# Designing a minibinder against ribosomal protein uS8

A helical glutamine stands out at this site on small ribosomal subunit protein uS8 from Candidatus Vogelbacteria, because three side chains of the starting 64-residue minibinder converge on it. All structures and binding effects described here are computed predictions, not measurements.

Target sequence: MDPIAQMLTSLKNAAMARKTEVVIPFSKVKMAMAEILEREGYLVSAVKKGKKMRHFIYCELAYQTDNPRLQEVKRVSKLSKRVYAGYQELHPVRQGRGLTIVSTPHGLLTDKQARIAKVGGEVLCQIW

Starting binder: MTEAEFKELRAMRAKADVLFVELLKLTGSANPKKYKFKTSEEKELGGQYFKVLKQIAEYKEKLQ

The two are predicted to dock like this:
């Protein structure tokens, strides 16, 4: 299982279990993903913590009443099969109520940002 | 959240996305929070972007 898929599974499992927080091993890609999820309202916060060589991302999950904001995660591009798309192929997820995270030469973008920038890349995941 | 509140939040986020991409084109960085703005153009655009983010955060806090 790849590190991105592990992160997504951990977030979904924690949300299904109604946990307040989940701790994820740090990486630059994972932190960039967590920051997108925070900005988009799936996480209340995402904070890098740790000392020297052991850093973690502390993710506080967002809830609306009894329901997690994060409903589902889908790993799209996998180590066994990479998936790439041009910006014109990025269609709204759940009529705009979800997002696609795309890895571009400039960093991770949402589907909406990628379409505005007219840049495509590797389709990492979809979240809703 | 009401439909009106959702539409308002969505409009603010769309504005933020436009500013984010404009800032990306100017700076080459997909991480405006960590980028040090150098030119007056960068500072003005960054200011507009972070102002919209603040408005979004304040609006979300009002809804709670």
């Amino acid at each position: 299982m790849d590190p991105i898929a592990q992160m997504l599974t951990s977030l979904k499992n924690a949300a299904m279990a109604r946990k307040t927080e989940v701790v994820i091993p740090f990486s630059k890609v994972k932190m960039a993903m967590a920051e997108i999820l925070e900005r988009e309202g799936y996480l209340v916060s995402a904070v890098k913590k740790g000392k020297k060589m052991r850093h973690f991302i502390y993710c506080e999950l967002a809830y609306q009443t009894d329901n997690p904001r994060l409903q589902e995660v889908k790993r799209v591009s996998k180590l066994s099969k990479r998936v790439y798309a041009g910006y014109q192929e990025l269609h709204p997820v759940r009529q705009g109520r979800g997002l696609t995270i795309v890895s571009t030469p400039h960093g991770l973008l949402t589907d909406k940002q990628a379409r505005i920038a007219k840049v495509g890349g590797e389709v990492l995941c979809q979240i809703w | 959240m009401t439909e009106a509140e959702f539409k308002e939040l969505r409009a603010m986020r769309a504005k933020a996305d436009v500013l984010f991409v404009e800032l990306l084109k100017l700076t080459g960085s997909a991480n405006p929070k960590k980028y040090k703005f150098k030119t007056s153009e960068e500072k003005e655009l960054g200011g507009q972007y972070f102002k919209v983010l603040k408005q979004i955060a304040e609006y979300k806090e009002k809804l709670q």

The glutamine, target Q113, meets D17, F20 and V21 of the binder's first helix. Binder V21 also touches target I116 and A117, binder L24 lies against target H106 and L109, and binder F6 rests on target R97. Each round mutates the baseline, meaning the best design so far, and is compared with it.

## 1. D17M

D17M sharply reduces predicted binding. The first-helix aspartate hydrogen-bonds to target Q113, despite lying near the similarly charged target E40. With methionine, the binder cannot be placed reliably, which suggests that the polar contact matters more than relief from repulsion.

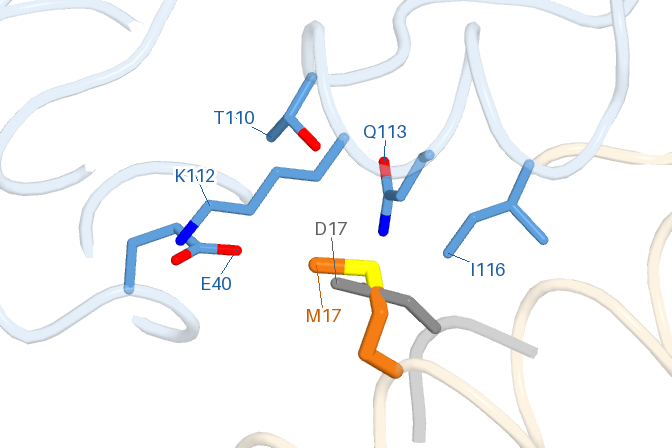
D17M near target E40, K112 and Q113, with the old side chain gray, the new one orange and target residues blue. Dashes in these pictures mark polar contacts in a single prediction; some don't hold up in repeat predictions, and the text doesn't count them.

## 2. R13H

Predicted binding is essentially unchanged by R13H. Arginine and histidine at this first-helix position both only graze target R39 and E40, so little is gained or lost. The starting design remains the baseline.

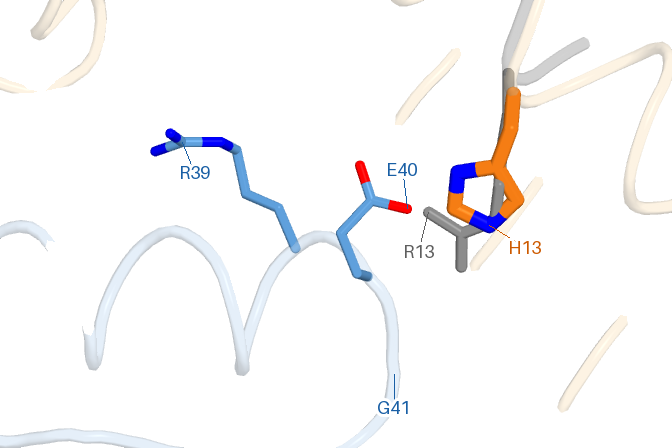
R13H beside target R39, E40 and G41.

## 3. F20R

The modelled interaction gets much weaker with F20R. The first-helix phenylalanine lies against target L109 and Q113, whereas the arginine variant has no dependable binding position. A charged group probably makes poor cover for the nonpolar leucine.

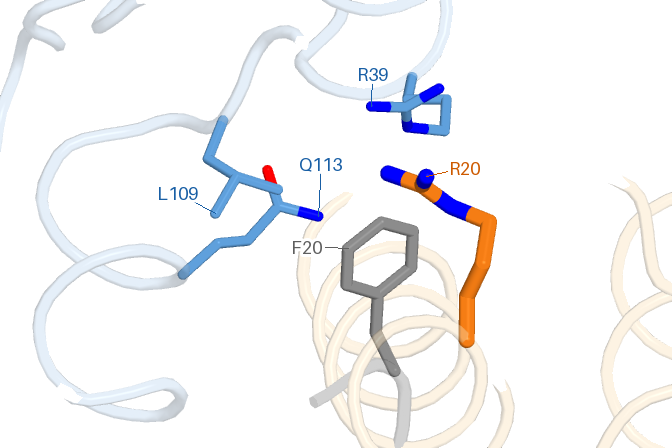
F20R with target R39, L109 and Q113.

## 4. S29R, K34E and K60R

Together, S29R, K34E and K60R improve predicted binding. On the binder's second helix, K60 only brushes target G41, but R60 rests against target E40 and G41 and hydrogen-bonds to the backbone of R39 and E40, despite the nearby positive charge of target R69.

In the binder's loop, R29 makes marginal contact with target H106, and E34 sits near the like-charged target E35. Binder A30 gains a backbone-to-backbone hydrogen bond with target H106 and contact with G107. This round cannot separate the three contributions, and all three mutations enter the baseline.

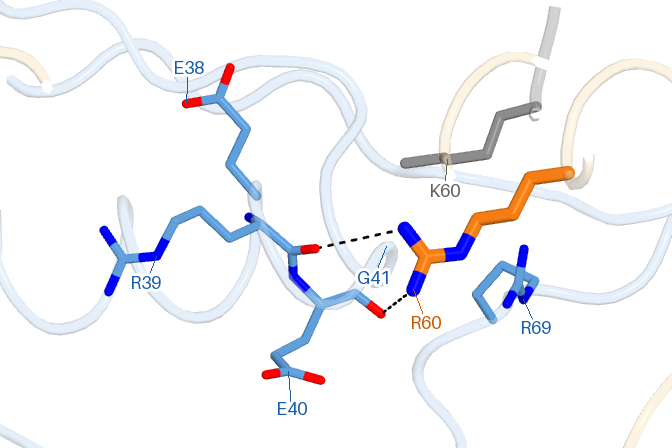
K60R with target R39, E40, G41 and R69.

## 5. M1Y

M1Y causes a large drop in predicted binding. The binder's terminal methionine scarcely reaches target Q64, while tyrosine lies against target Q64 and R69 and hydrogen-bonds to R69. These added contacts do not explain the loss.

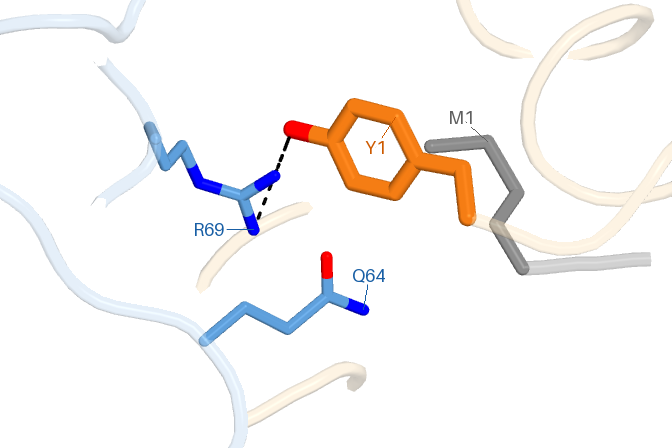
M1Y beside target Q64 and R69.

## 6. E34A

With E34A, the modelled interaction holds about steady. Alanine removes the loop's negative charge near target E35 and makes no lasting contact. Binder A30 loses its hydrogen bond to target H106, and binder R60 loses its bond to R39 and its packing against E40. The glutamate appears dispensable, although it stays in the baseline.

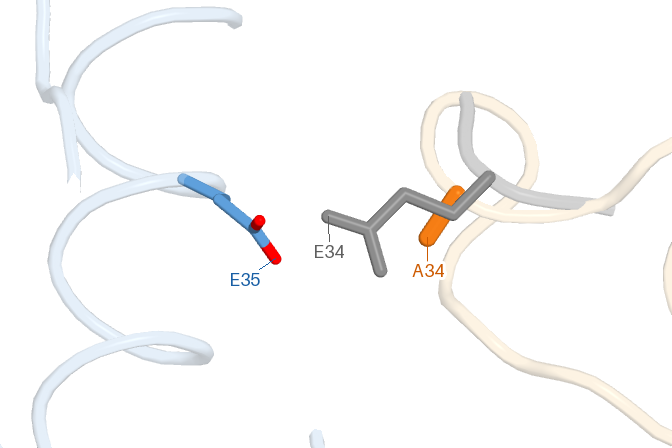
E34A opposite target E35.

## 7. R60K

Predicted binding is greatly reduced by the reversion R60K. Lysine keeps the charge but merely skims target G41, giving up the backbone hydrogen bonds to target R39 and E40. Arginine's broad guanidinium group, with several hydrogen-bond donors, probably suits this backbone better. This single change points to R60 as an important part of the gain in round 4.

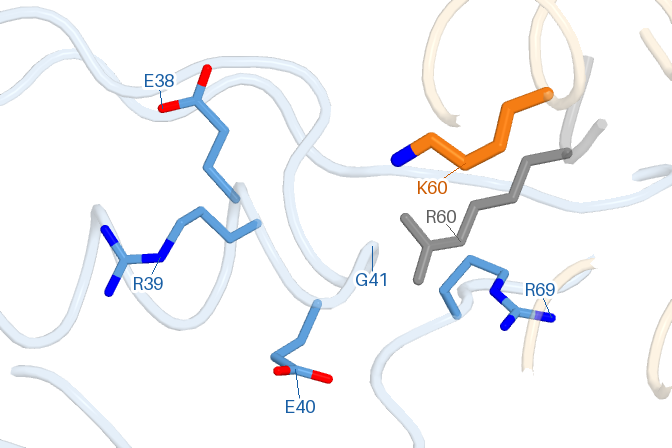
R60K with target R39, E40, G41 and R69.

## 8. F6E, R13Y and R60D

Combining F6E, R13Y and R60D weakens the modelled interaction. Binder E6 forms a salt bridge with target R97, while the one that binder E3 makes in the baseline disappears. Binder D60 pairs with target R69 but loses arginine's backbone bonds.

Binder R13, which in this baseline bonds to the target's R39 backbone and forms a salt bridge with E40, becomes a tyrosine that touches E40 and bonds to its backbone. The new charge pairs do not offset the losses, and no single mutation can be blamed.

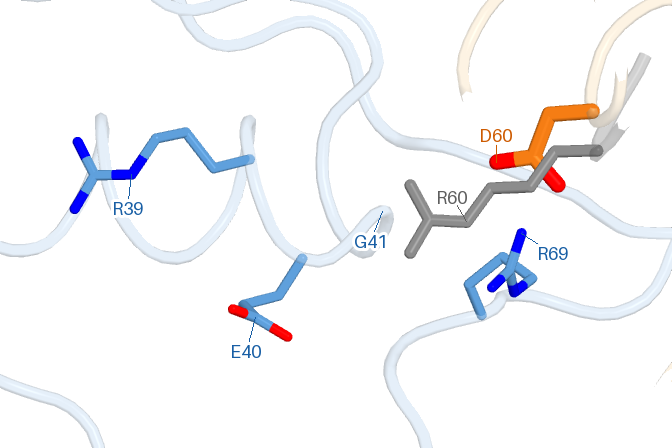
R60D with target R39, E40, G41 and R69.

## 9. F20E

F20E reduces predicted binding severely. The ring that covers target L109 and Q113 is gone, and no reliable arrangement of the complex emerges. Since both charge signs fare badly here, the surface appears to need a hydrophobic partner.

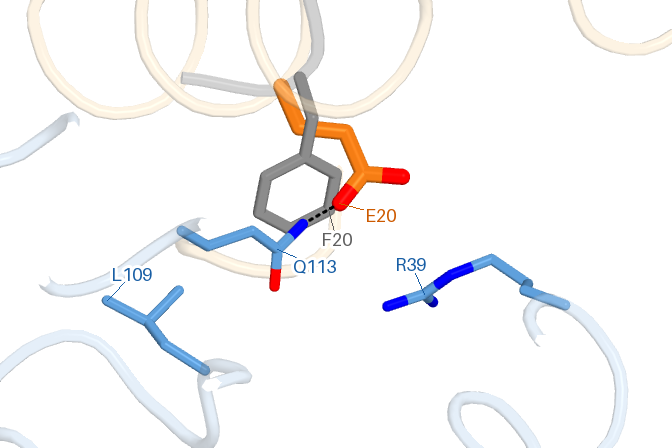
F20E with target R39, L109 and Q113.

## 10. F6E

On its own, F6E leaves predicted binding much as it is. Phenylalanine's packing against target R97 gives way to a salt bridge, while binder E3 loses its own bridge to that arginine. One acidic partner seems simply to replace another. The baseline keeps F6, and the loss in round 8 more likely involves positions 13 or 60.

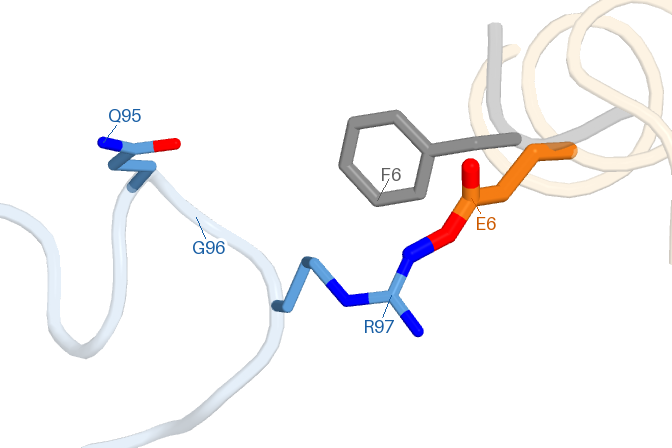
F6E beside target Q95, G96 and R97.

## 11. V18A, V21Q and R60K

The modelled interaction becomes far weaker under V18A, V21Q and R60K, and the binder's placement is uncertain. In the baseline, binder V18 only grazes target I116, whereas V21 fits against target Q113, I116 and A117. Polar glutamine may suit that patch poorly, but R60K is already damaging alone, so the cost of the valine mutations is unknown.

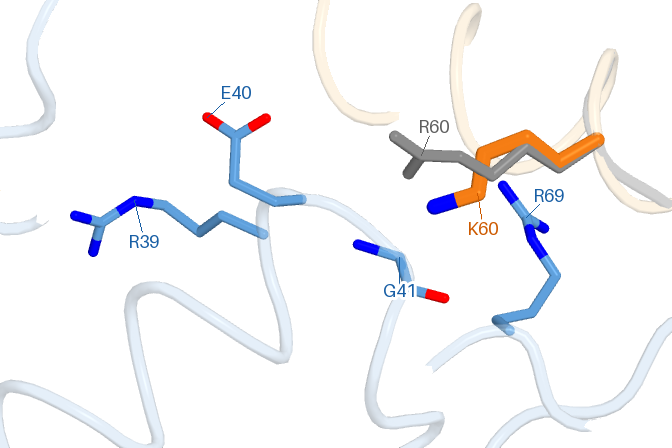
R60K near target R39, E40, G41 and R69, with the variant laid onto the earlier design's pose.

## 12. D17H, V18W and A30T

Predicted binding is reduced when D17H, V18W and A30T are made together. Binder H17 keeps a hydrogen bond to target Q113 and adds contact with K112, while W18, for all its bulk, hardly reaches target I116. In the loop, T30 loses alanine's backbone bond to target H106 and only skirts that region.

Binder R13 and R60 also lose their bonds to the target's R39 backbone, although R13 gains one to E40. The cost cannot be assigned to one mutation.

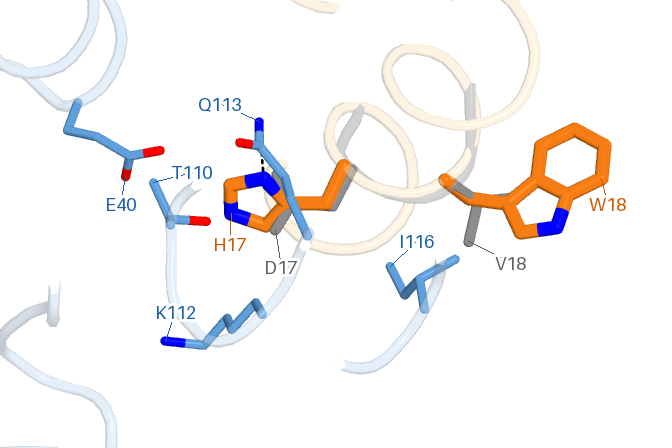
D17H and V18W with target E40, K112, Q113 and I116.

## 13. L24Y

L24Y makes the modelled interaction weaker. Tyrosine retains this first-helix position's contacts with target H106 and L109 and adds hydrogen bonds to target T104 and H106. The contacts offer no clear explanation, though the larger, more polar ring may fit less comfortably than leucine.

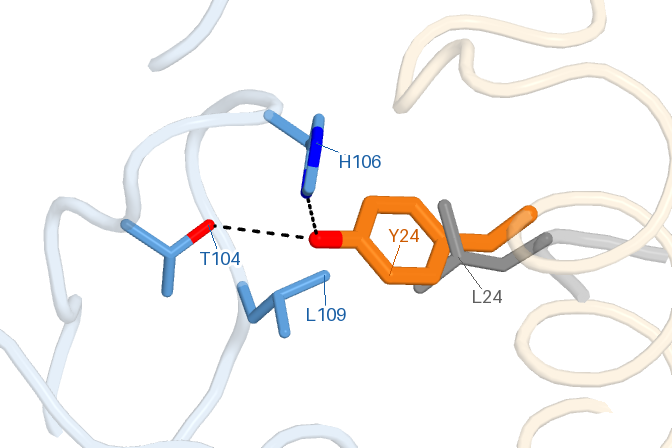
L24Y with target T104, H106 and L109.

## 14. E3Q, A30F and L63I

E3Q, A30F and L63I have little net effect on predicted binding. Binder Q3 trades the salt bridge to target R97 for a hydrogen bond, F30 loses contact with target H106 and G107, and I63 gives up a backbone hydrogen bond to target Q64. Binder R60 also loses its packing against target E40 and G41.

New loop contacts may compensate: binder P32 meets target R39, and binder K33 touches target E35 and bonds to the A46 backbone. None of the mutations is kept.

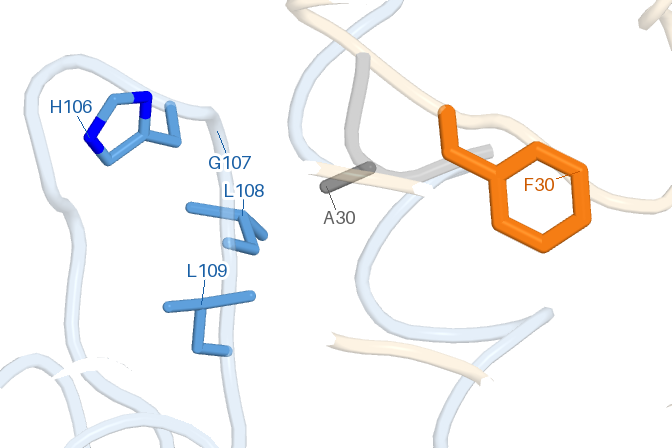
A30F near target H106, G107, L108 and L109.

## 15. R13Y

Predicted binding falls steeply with R13Y alone. Arginine's bond to the target's R39 backbone and its salt bridge with E40 give way to a hydrogen bond with target E38 and packing against R39.

The whole binder shifts. Its R10 meets target E40 and its F6 moves to target R69, while E3 and F6 leave target R97 and V21 leaves target A117. The bulky ring may be hard to accommodate, although the milder loss in round 8 shows that context matters.

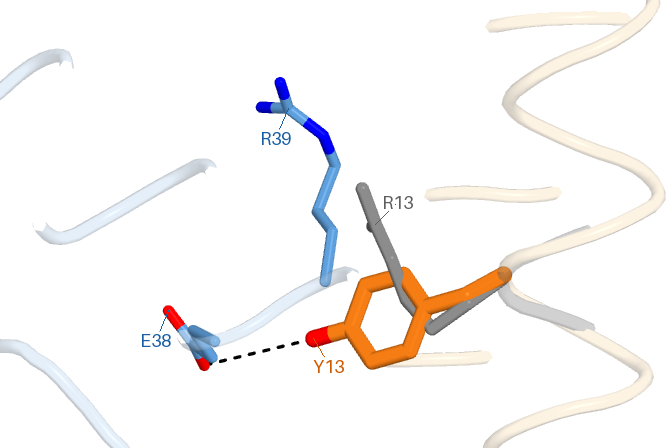
R13Y with target E38 and R39, the old binder laid onto the new pose.

## 16. V21I

V21I reduces predicted binding. Isoleucine touches the same target residues as valine, Q113, I116 and A117, but binder L24 loses target L109, A30 loses its bond to H106, and R60 no longer rests against E40. The extra carbon may push a closely fitted helix slightly away.

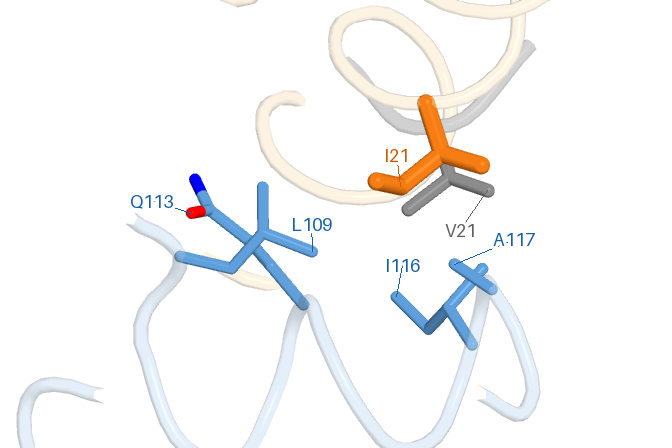
V21I with target L109, Q113, I116 and A117.

## 17. R13H

In this baseline, R13H makes the modelled interaction stronger. Histidine lies against target E40, giving up arginine's salt bridge and its bond to the R39 backbone. Binder R10 gains a hydrogen bond to the target's Q95 backbone, while binder R60 loses its R39 bond and E40 packing but still bonds to the E40 backbone.

The compact ring may fit better beside R60, which is absent in round 2, where the same mutation is neutral. The contacts do not settle this. H13 is carried forward.

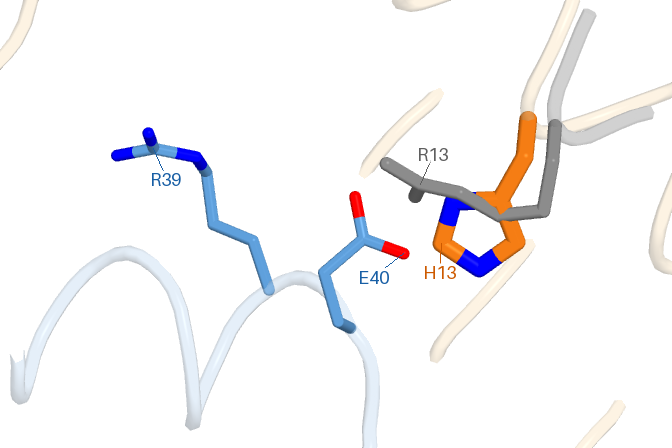
R13H beside target R39 and E40.

## What the target wants from a binder

The best design is that of round 17, carrying R13H, S29R, K34E and K60R. Its predicted binding is greatly improved over the start, and its interface is modelled with confidence.

Final binder: MTEAEFKELRAMHAKADVLFVELLKLTGRANPKEYKFKTSEEKELGGQYFKVLKQIAEYREKLQ

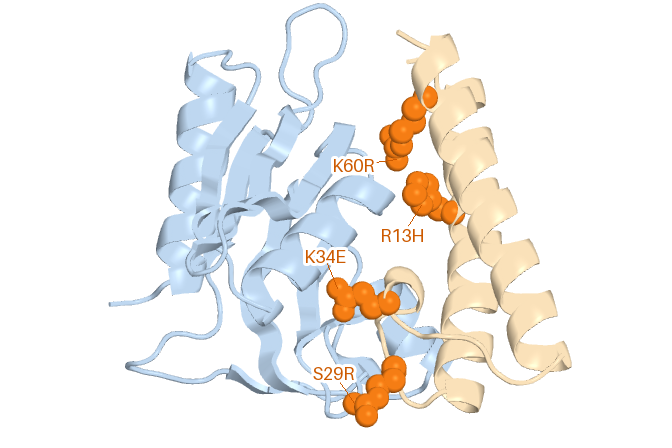
The final complex, with the target pale blue, the binder pale orange and side chains that differ from the start as orange spheres.

The predictions favor a first helix fitted closely around target Q113. Binder position 17 appears to need a hydrogen-bonding side chain, with aspartate the best tried. Hydrophobic F20 and L24 cover target L109, and the small V21 suits target I116 and A117.

Around target R39, E40 and G41, the favored pairing is arginine at binder position 60, bonding to the backbone, and histidine at 13. Binder Y49 and L53 also engage target R39 but are untested. Target R97 accepts either a ring or an acid at binder position 6, and the loop tolerates alanine at 34.

The predictions argue against charge at binder position 20, methionine at 17, lysine at 60, added bulk at 21, and tyrosine at 1, 13 or 24. Extra hydrogen bonds and salt bridges are no guarantee of stronger predicted binding on this surface.